# Side-chain changes in a nanobody designed against inosine-5'-monophosphate dehydrogenase

The target is inosine-5'-monophosphate dehydrogenase from Sulfuracidifex, an enzyme of guanine nucleotide synthesis. The sequence used may represent just one of its domains.

Target sequence: MDQHYISRKVIVAKPSDLLVDSAKDMSLLNISALAVVDEKGRMIGILTERDITRAAADGNLNSTVADYMTKDVIGIDASADLQDAARLMIDKGIRHLPVTDKGKVVGIISIRDIAKAIIQI

The site includes a loop from Arg8 to Leu18, a helical face bearing Asp21, Lys24, Asp25, Leu28 and Leu29, and strand and loop residues around Gly41 and Val105. The binder is a nanobody, with three variable loops (CDR1, CDR2 and CDR3) on a framework.

Starting design: QVQLQESGGGLVQPGGSLRLSCAASGSISSFNFMGWYRQAPGKQRELVAAIISEDTTRYADSVKGRFTISRDNAKNTVYLQMNSLKPEDTAVYYCTANGNDAQGKYWGQGTQVTVSS

Modelled complex:
């Protein structure tokens, strides 16, 4: 995967963070996903705008990131191509994939990032 | 591992200026996000300014045009220049940072800013 199609600026949250604070960060920074990391910096989940929407619908925005994050994170290796990433997103019904290299999260690729790559802007 | 230390808070009259500094114990060029939150008594924390990349900044509407965030990679320091201060800017200001390699979110201990006649 060409590295400039991957957001190299991974924004992280901790599982104990409040959802409302994570939503404020997403809004101000104009981002749609956060990587959720443990105390050692290992990715243990992903929190997306879809999860914030679900929490709002439940009336639980005062809850924590851990309560709404996706825990069984579907990721993709940085060596994979864009077609592999798109197929995985479609097959799993997701719009964001963490990208890993040498066991570390190096970015998040979105369906929007894939669309930009296809139209070459 | 990374430690953030704020300085530059204090008491200032309305209309005055302060410059907050946030010194990092490591290179700040490796961070994908650095920012300033504030929290007034009885209020929720709010993110007021952020650097997402070398030249990308974001500001809350309440401070836009008055506050400027910047960084000096050689000094491993992030600054918040606060001009035209108002009583509603009174809060504890916290520096925060994320690393590129998902090492977590780091916070300083906070510095008090009080804007009062």
């Amino acid at each position: 995967m060409d590295q400039h199609y991957i957001s190299r600026k991974v924004i992280v949250a901790k599982p104990s963070d409040l959802l409302v604070d994570s939503a404020k960060d997403m809004s101000l920074l104009n981002i749609s996903a956060l990587a959720v990391v443990d105390e050692k910096g290992r990715m243990i989940g992903i929190l997306t705008e879809r999860d914030i929407t679900r929490a709002a619908a439940d009336g639980n925005l005062n809850s924590t990131v851990a309560d709404y994050m996706t825990k069984d994170v579907i990721g993709i290796d940085a060596s994979a191509d864009l077609q592999d990433a798109a197929r995985l997103m479609i097959d799993k019904g997701i719009r964001h994939l963490p990208v890993t290299d040498k066991g570390k999260v190096v970015g998040i690729i979105s369906i929007r990032d894939i669309a930009k790559a296809i139209i070459q802007i | 591992q990374v430690q953030l230390q704020e300085s530059g808070g204090g008491l200032v009259q309305p209309g005055g200026s302060l410059r907050l500094s946030c010194a990092a114990s490591g290179s700040i060029s490796s961070f994908n996000f650095m920012g300033w939150y504030r929290q007034a008594p009885g209020k929720q924390r709010e993110l007021v300014a952020a650097i997402i990349s070398e030249d990308t900044t974001r500001y809350a509407d309440s401070v836009k045009g008055r506050f400027t965030i910047s960084r000096d990679n050689a000094k491993n320091t992030v600054y918040l220049q606060m001009n035209s201060l108002k009583p509603e800017d009174t809060a504890v200001y916290y520096c925060t940072a994320n690393g590129n390699d998902a090492q977590g979110k780091y916070w300083g201990q906070g510095t008090q800013v009080t804007v009062s006649s």

Both chains are numbered sequentially, without an antibody numbering scheme. All structures and outcomes described here are computed, and none comes from an experiment.

## Step 1: Arg58Ile, Tyr59Val and Lys105Leu

Arg58Ile and Tyr59Val in CDR2, with Lys105Leu in CDR3, are predicted to weaken binding relative to the starting design. The mutations replace charged or aromatic side chains with aliphatic ones. Neither nanobody can be placed reliably on the target, so contacts offer no explanation. The starting design is kept.

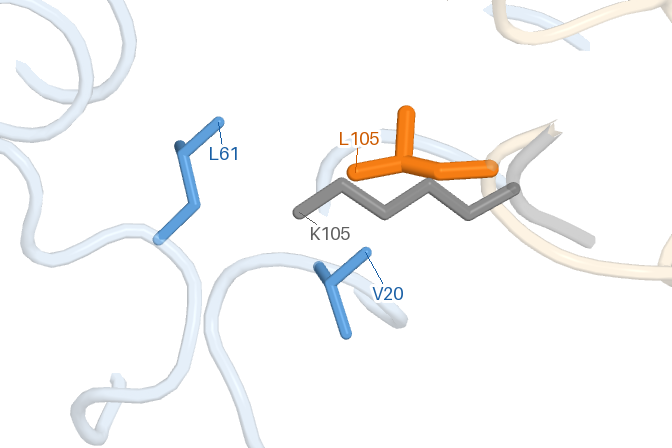
Lys105Leu near target Val20 and Leu61, with the old binder overlaid on the new pose, the old side chain gray, the new one orange and target residues blue. Here and below, any dashes link polar atoms that lie close in one sampled model; some don't hold up in repeat predictions, and the text doesn't count them.

## Step 2: Asn32Ile, Asn98Ile and Asn100Asp

Combining Asn32Ile in CDR1 with Asn98Ile and Asn100Asp in CDR3 is predicted to be deleterious. The loops exchange amide groups for hydrocarbon and a negative charge, but the binder's placement remains uncertain and the cause cannot be traced. The starting design remains the best design so far.

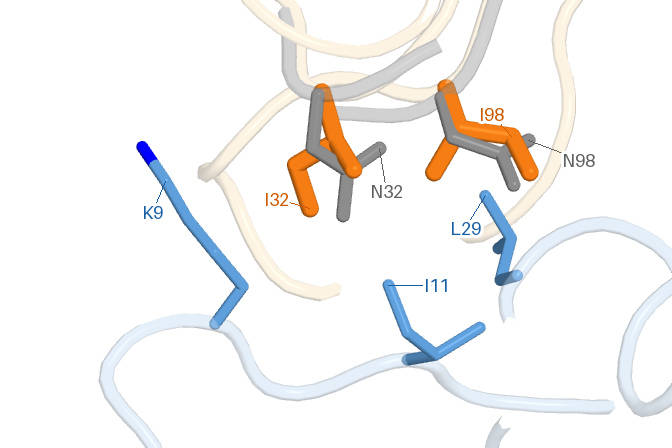
Asn32Ile and Asn98Ile near target Lys9, Ile11 and Leu29, with the old binder overlaid on the new pose.

## Step 3: Gln103Gly

Gln103Gly, in CDR3, is predicted to strengthen binding greatly, and it is carried forward. The nanobody now adopts a defined pose, with Gly103 grazing target Val12, Val37 and Gly41. Binder Asn32 and Asn98 hydrogen-bond to the backbone of target Val10 and Val12, respectively, while binder Phe33 lies against target Ile11 and Leu29.

Glycine itself contributes little contact. Its benefit probably comes from removing an obstructing side chain, or from allowing a backbone shape that lets CDR3 approach the target.

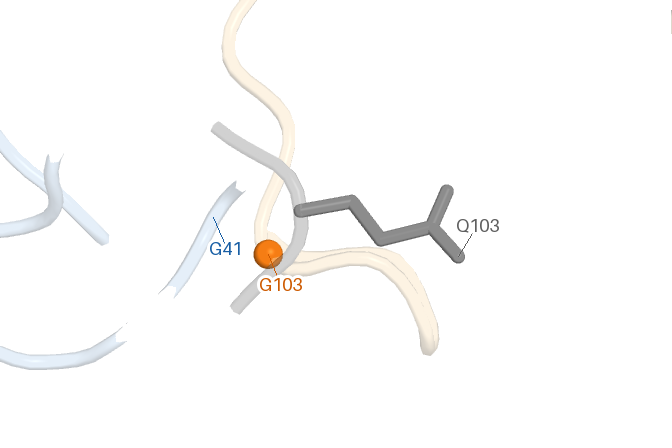
Gln103Gly beside target Gly41.

## Step 4: Asn32Asp, Arg58Trp and Gly103Asp

Together, Asn32Asp, Arg58Trp and Gly103Asp are predicted to be strongly deleterious, and they are discarded. The defined pose disappears. Binder Asn32 previously rested on target Lys9 and Val10, and aspartate, unlike asparagine, cannot donate a side-chain hydrogen bond to a backbone carbonyl. The bulky tryptophan or the loss of glycine could equally be responsible.

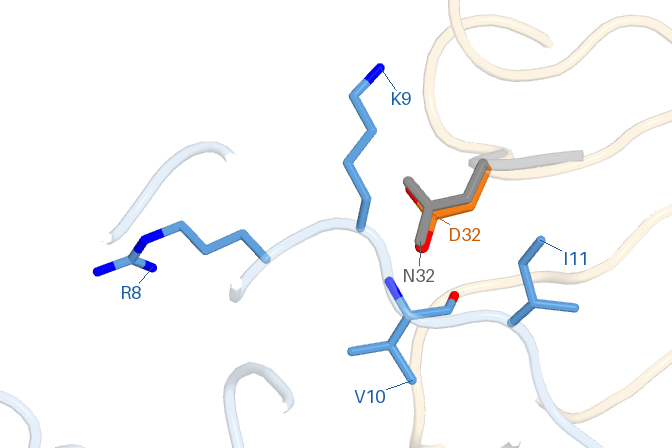
Asn32Asp near target Arg8, Lys9, Val10 and Ile11, with the variant overlaid on the earlier pose.

## Step 5: Phe33Pro, Asn98Asp and Gly103Ala

The combination of Phe33Pro, Asn98Asp and Gly103Ala is predicted to weaken binding severely and is not retained. No reliable placement survives. Proline removes the ring that covered target Ile11 and Leu29, aspartate introduces charge beside target Ile11 and Val12, and alanine restricts the CDR3 backbone. Their separate effects are unresolved.

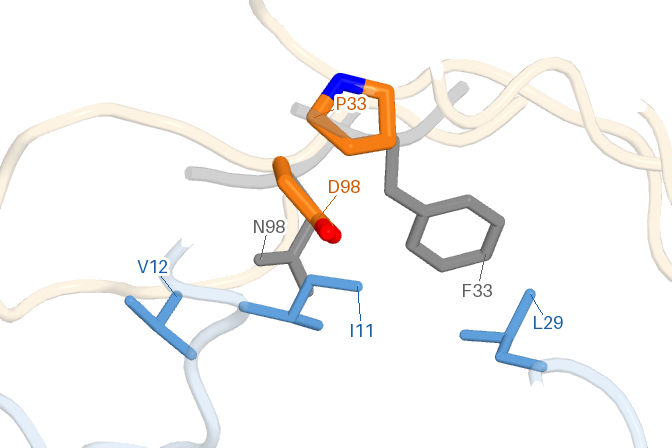
Asn98Asp and Phe33Pro near target Ile11, Val12 and Leu29, with the variant overlaid on the earlier pose.

## Step 6: Asn32Met, Phe33Val and Ala102Asp

Asn32Met, Phe33Val and Ala102Asp are predicted to be deleterious, leaving the step 3 design in place. Binder Met32 has no lasting contact, so the hydrogen bond to target Val10 is lost. The smaller Val33 meets target Lys9 and Ile11 but no longer reaches Leu29, and binder Asp102 only skims target Gly41 and Lys104. New packing by binder Phe31 and Ile52, on target Arg8 and Lys9, apparently fails to compensate.

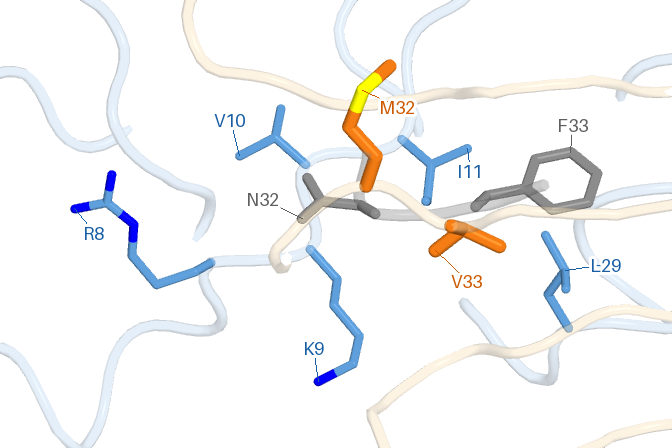
Phe33Val and Asn32Met with target Arg8, Lys9, Val10, Ile11 and Leu29.

## Step 7: Arg58His and Tyr59Phe

The CDR2 pair Arg58His and Tyr59Phe is predicted to weaken binding and is dropped. Both original residues make only glancing contact around target Leu28, yet the variant has no dependable pose. Such marginal contacts do not readily explain the result.

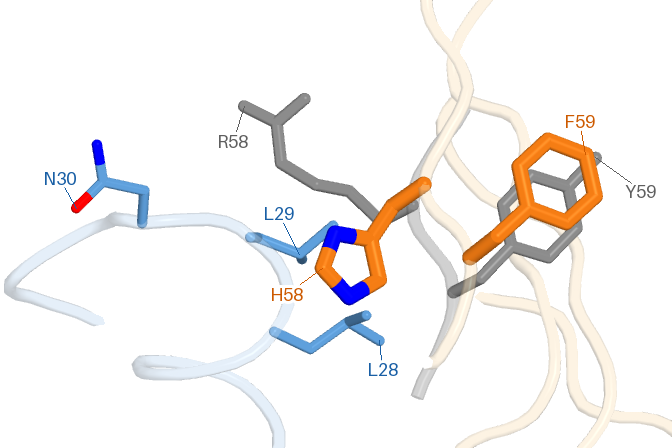
Arg58His and Tyr59Phe near target Leu28, Leu29 and Asn30.

## Step 8: Ile52Asp, Asn98Lys and Gly103Asp

Introducing Ile52Asp, Asn98Lys and Gly103Asp is predicted to be highly deleterious. The pose becomes uncertain, and the mutations are set aside. Each puts a charge near hydrophobic target residues: binder position 52 at Leu29, position 98 at Ile11 and Val12, and position 103 at Val12 and Val37. The cost of stripping water from these charges is a plausible cause.

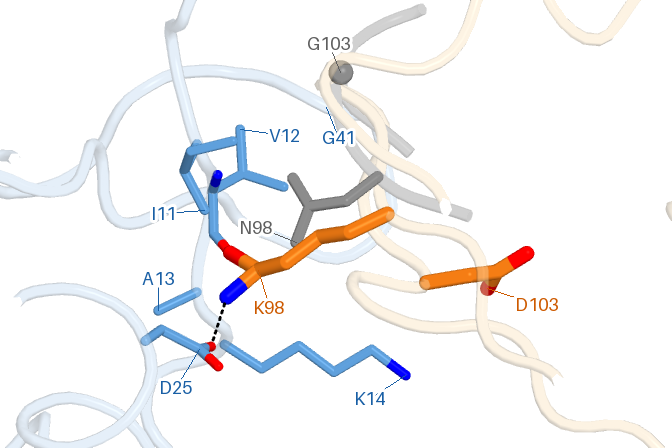
Asn98Lys and Gly103Asp near target Ile11, Val12, Lys14, Asp25 and Gly41.

## Step 9: Ile52Val and Asn98Asp

Ile52Val with Asn98Asp is predicted to weaken binding sharply, so neither is kept. The pose is lost even with binder Gly103 intact. Valine shortens the side chain that met target Leu29, while aspartate removes the amide that bonded to the target Val12 backbone. Asn98Asp also features in step 5, which casts suspicion on it without isolating its effect.

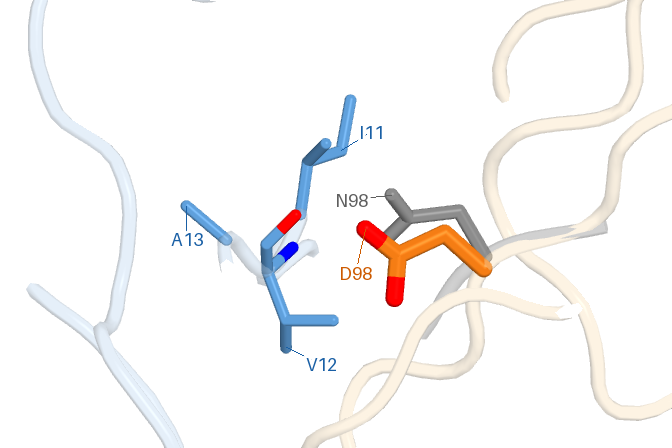
Asn98Asp near target Ile11, Val12 and Ala13, with the variant overlaid on the earlier pose.

## Step 10: Asn32Phe, Phe33Met and Gly103Asp

Asn32Phe, Phe33Met and Gly103Asp are jointly predicted to be deleterious and are not adopted. Binder Met33 preserves contact with target Ile11 and Leu29. Phe32 lies against target Lys9 and Ile11 but gives up the hydrogen bond to Val10, whose backbone now bonds to binder Asn98.

Binder Asp103 makes no persistent contact, although a pose survives its presence. Binder Arg58 settles on target Leu28, but the links from binder Gln44 to target Lys24 and from binder Lys105 to target Asp17 disappear. The polar losses may outweigh the added packing.

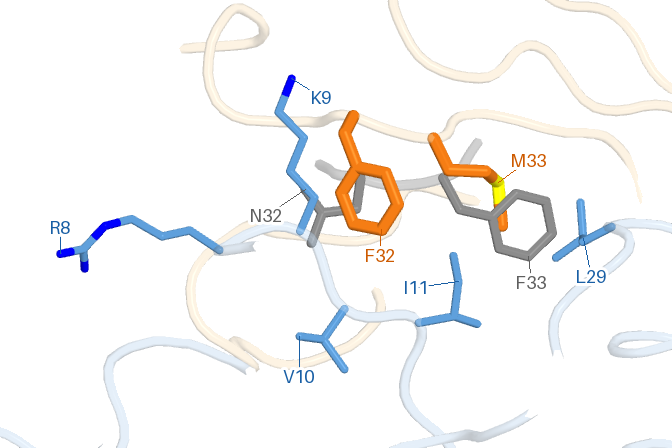
Asn32Phe and Phe33Met with target Lys9, Val10, Ile11 and Leu29.

## Step 11: Asn32Ser and Glu54Asp

Asn32Ser and Glu54Asp are predicted to be beneficial, and this variant becomes the best design so far. Binder Ser32 hydrogen-bonds to the backbone of target Lys9 as well as Val10, suggesting that a short hydroxyl side chain fits this stretch well. Position 54, in CDR2, has no stable contact before or after. Serine is thus the more visible explanation, though it is not tested alone.

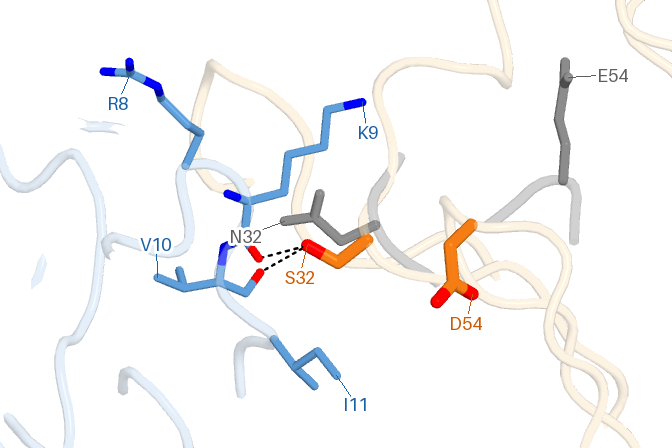
Asn32Ser and Glu54Asp with target Arg8, Lys9, Val10 and Ile11.

## Step 12: Phe33Tyr, Ile52Leu and Asp55Gly

The mutations Phe33Tyr, Ile52Leu and Asp55Gly are predicted to strengthen binding, and all are carried forward. Binder Tyr33 keeps its ring against target Ile11 and Leu29 and adds a hydrogen bond to Asp25. Tyrosine seems suited to this boundary between hydrophobic and acidic surface.

Binder Leu52 meets target Leu29 more lightly than isoleucine did, and position 55 still lacks a lasting contact. The framework also engages target Asp21, through a hydrogen bond from Tyr37 to its backbone and a salt bridge from Arg45. The gain belongs to the set as a whole.

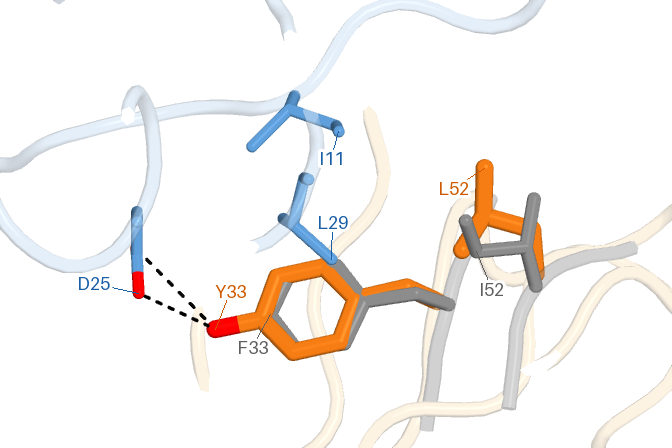
Phe33Tyr and Ile52Leu with target Ile11, Asp25 and Leu29.

## Step 13: Tyr33Arg, Arg58His and Asn98Leu

Tyr33Arg, Arg58His and Asn98Leu are predicted to be strongly deleterious, and the step 12 design stands. Binder Arg33 forms a salt bridge with target Asp25 but abandons Ile11 and Leu29. Leu98 touches target Ile11 and Asp25 without bonding to the Val12 backbone, while His58 retains contact with target Leu28.

The nanobody shifts, making new framework contacts with the target helix as binder Ser32 loses its bond to target Val10. A salt bridge appears to be a poor exchange for this hold on the target loop.

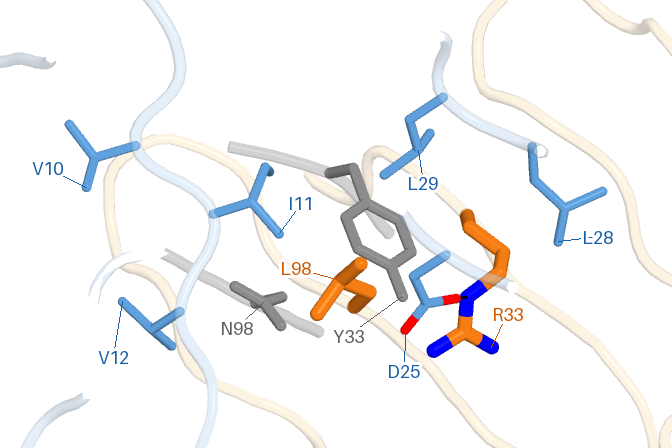
Asn98Leu and Tyr33Arg with target Val10, Ile11, Val12, Asp25 and Leu29.

## Step 14: Arg58Gln, Asn100Val and Ala102Ile

Together, Arg58Gln, Asn100Val and Ala102Ile are predicted to be beneficial, giving a new best design so far. Where binder Asn100 had no stable contact, Val100 fits against target Gly41 and Val105, plausibly burying nonpolar surface. Binder Ile102 brushes target Glu39, and Gln58 maintains the packing on target Leu28.

Elsewhere, binder Leu52 meets target Arg8, Ser53 bonds to the target Lys9 backbone, and Tyr37 rests on target Lys24. These gains seem to outweigh the lost links from binder Arg45 to target Lys24 and from binder Lys105 to target Asp17.

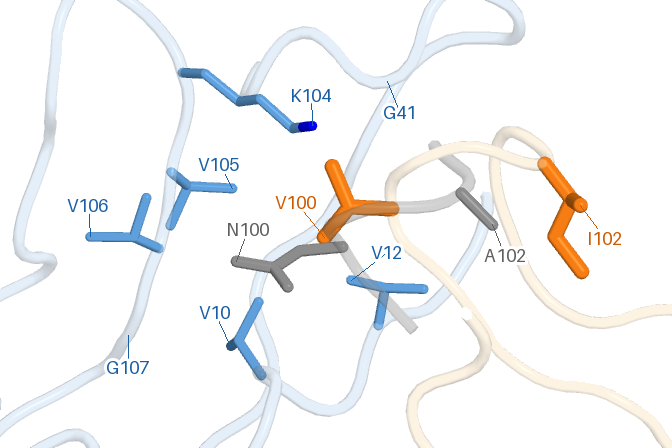
Asn100Val and Ala102Ile with target Val10, Val12, Gly41, Lys104 and Val105.

## Step 15: Leu52Gly

Leu52Gly is predicted to weaken binding greatly, so leucine stays. Glycine loses the contact with target Arg8. Binder Tyr33 also releases target Asp25, and Ser32 leaves target Ile11, although binder Val100 gains contact with target Val10 and Val12. Since this mutation is made alone, the leucine side chain probably both packs on the target and supports neighbouring CDR1.

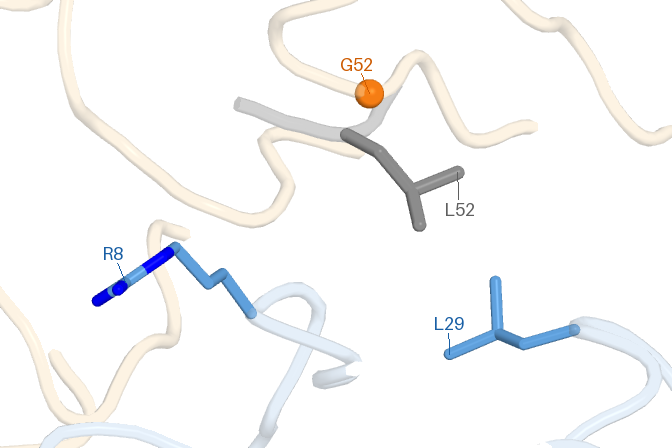
Leu52Gly near target Arg8 and Leu29.

## Step 16: Tyr59Arg and Gly104Ala

Pairing Tyr59Arg with Gly104Ala is predicted to be highly deleterious, and both are rejected. Local changes are small: binder position 59 still grazes target Leu28, and position 104 stays near target Val12 and Lys14 while leaving Val37. Binder Arg45 regains its bond to target Lys24, but Tyr37 loses target Asp21 and Lys24, and Ser53 loses target Lys9. The added methyl group may disturb CDR3, though the arginine could also contribute.

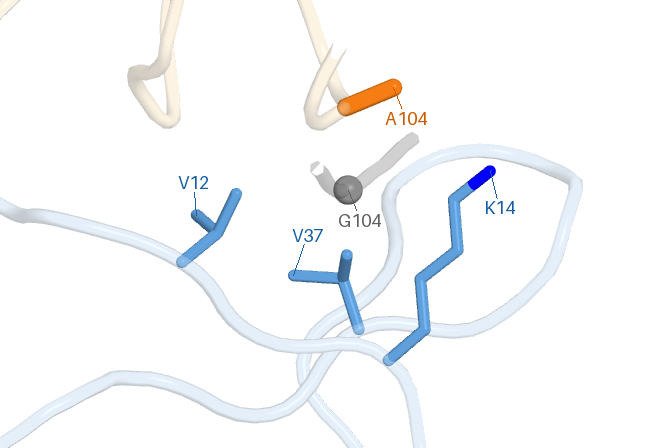
Gly104Ala with target Val12, Lys14 and Val37.

## Step 17: Gln58Leu and Val100Thr

Gln58Leu and Val100Thr are predicted to weaken binding and are not kept. Binder residue 58 moves from target Leu28 to Leu29, and Thr100 contacts target Val12 in place of Gly41 and Val105. The bond from binder Ser53 to target Lys9 is lost, while that from binder Arg45 to target Lys24 returns. Threonine resembles valine in shape, so its hydroxyl may be unwelcome here, but the two mutations cannot be separated.

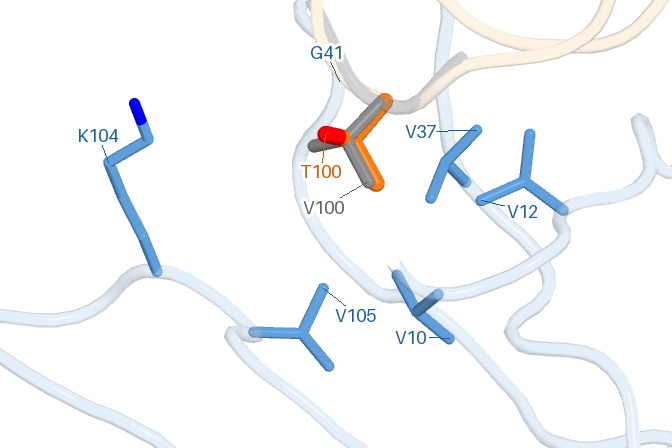
Val100Thr with target Val12, Val37, Gly41 and Val105.

## The resulting design and the target's preferences

The best design overall is that of step 14, which has a confidently modelled interface and is predicted to bind far better than the starting nanobody. It carries Asn32Ser, Phe33Tyr, Ile52Leu, Glu54Asp, Asp55Gly, Arg58Gln, Asn100Val, Ala102Ile and Gln103Gly.

Final design: QVQLQESGGGLVQPGGSLRLSCAASGSISSFSYMGWYRQAPGKQRELVAAILSDGTTQYADSVKGRFTISRDNAKNTVYLQMNSLKPEDTAVYYCTANGVDIGGKYWGQGTQVTVSS

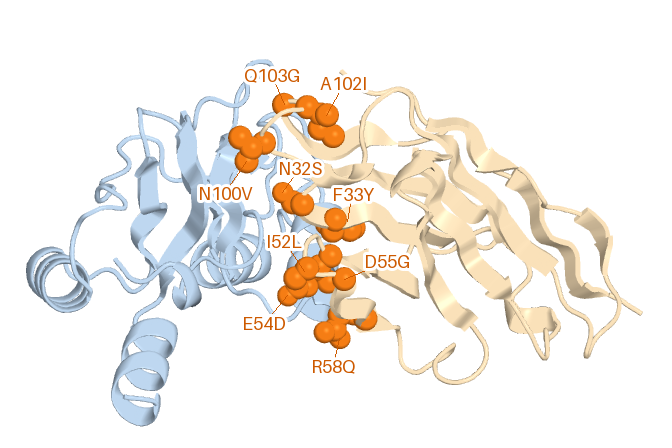
The final complex, with the target pale blue, the binder pale orange and side chains that differ from the start as orange spheres.

Along the target loop, the predictions favor small, neutral polar side chains that bond to its backbone: binder Ser53 at Lys9, Ser32 at Val10 and Asn98 at Val12. Target Arg8 takes hydrophobic packing from binder Leu52, a salt bridge from Asp54 and a hydrogen bond from Thr56.

On the target helix, they favor binder Tyr33, whose ring spans Ile11 and Leu29 while its hydroxyl reaches Asp25. Binder Tyr37, Arg45 and Lys105 supply polar partners for target Asp21 and Asp25. Binder Trp107 lies against target Asp21, and Leu47 and Gln58 cover target Leu28. In CDR3, the favored arrangement has nonpolar Val100 against target Val105, acidic Asp101 opposite target Lys104, and glycines at 103 and 104.

The clearest evidence, from single mutations, supports glycine over glutamine at binder position 103 and leucine over glycine at 52. Less directly, the predictions argue against charged or hydrophobic replacements at 32 and 98, against losing the aromatic ring at 33, and against adding side chains at 103 or 104.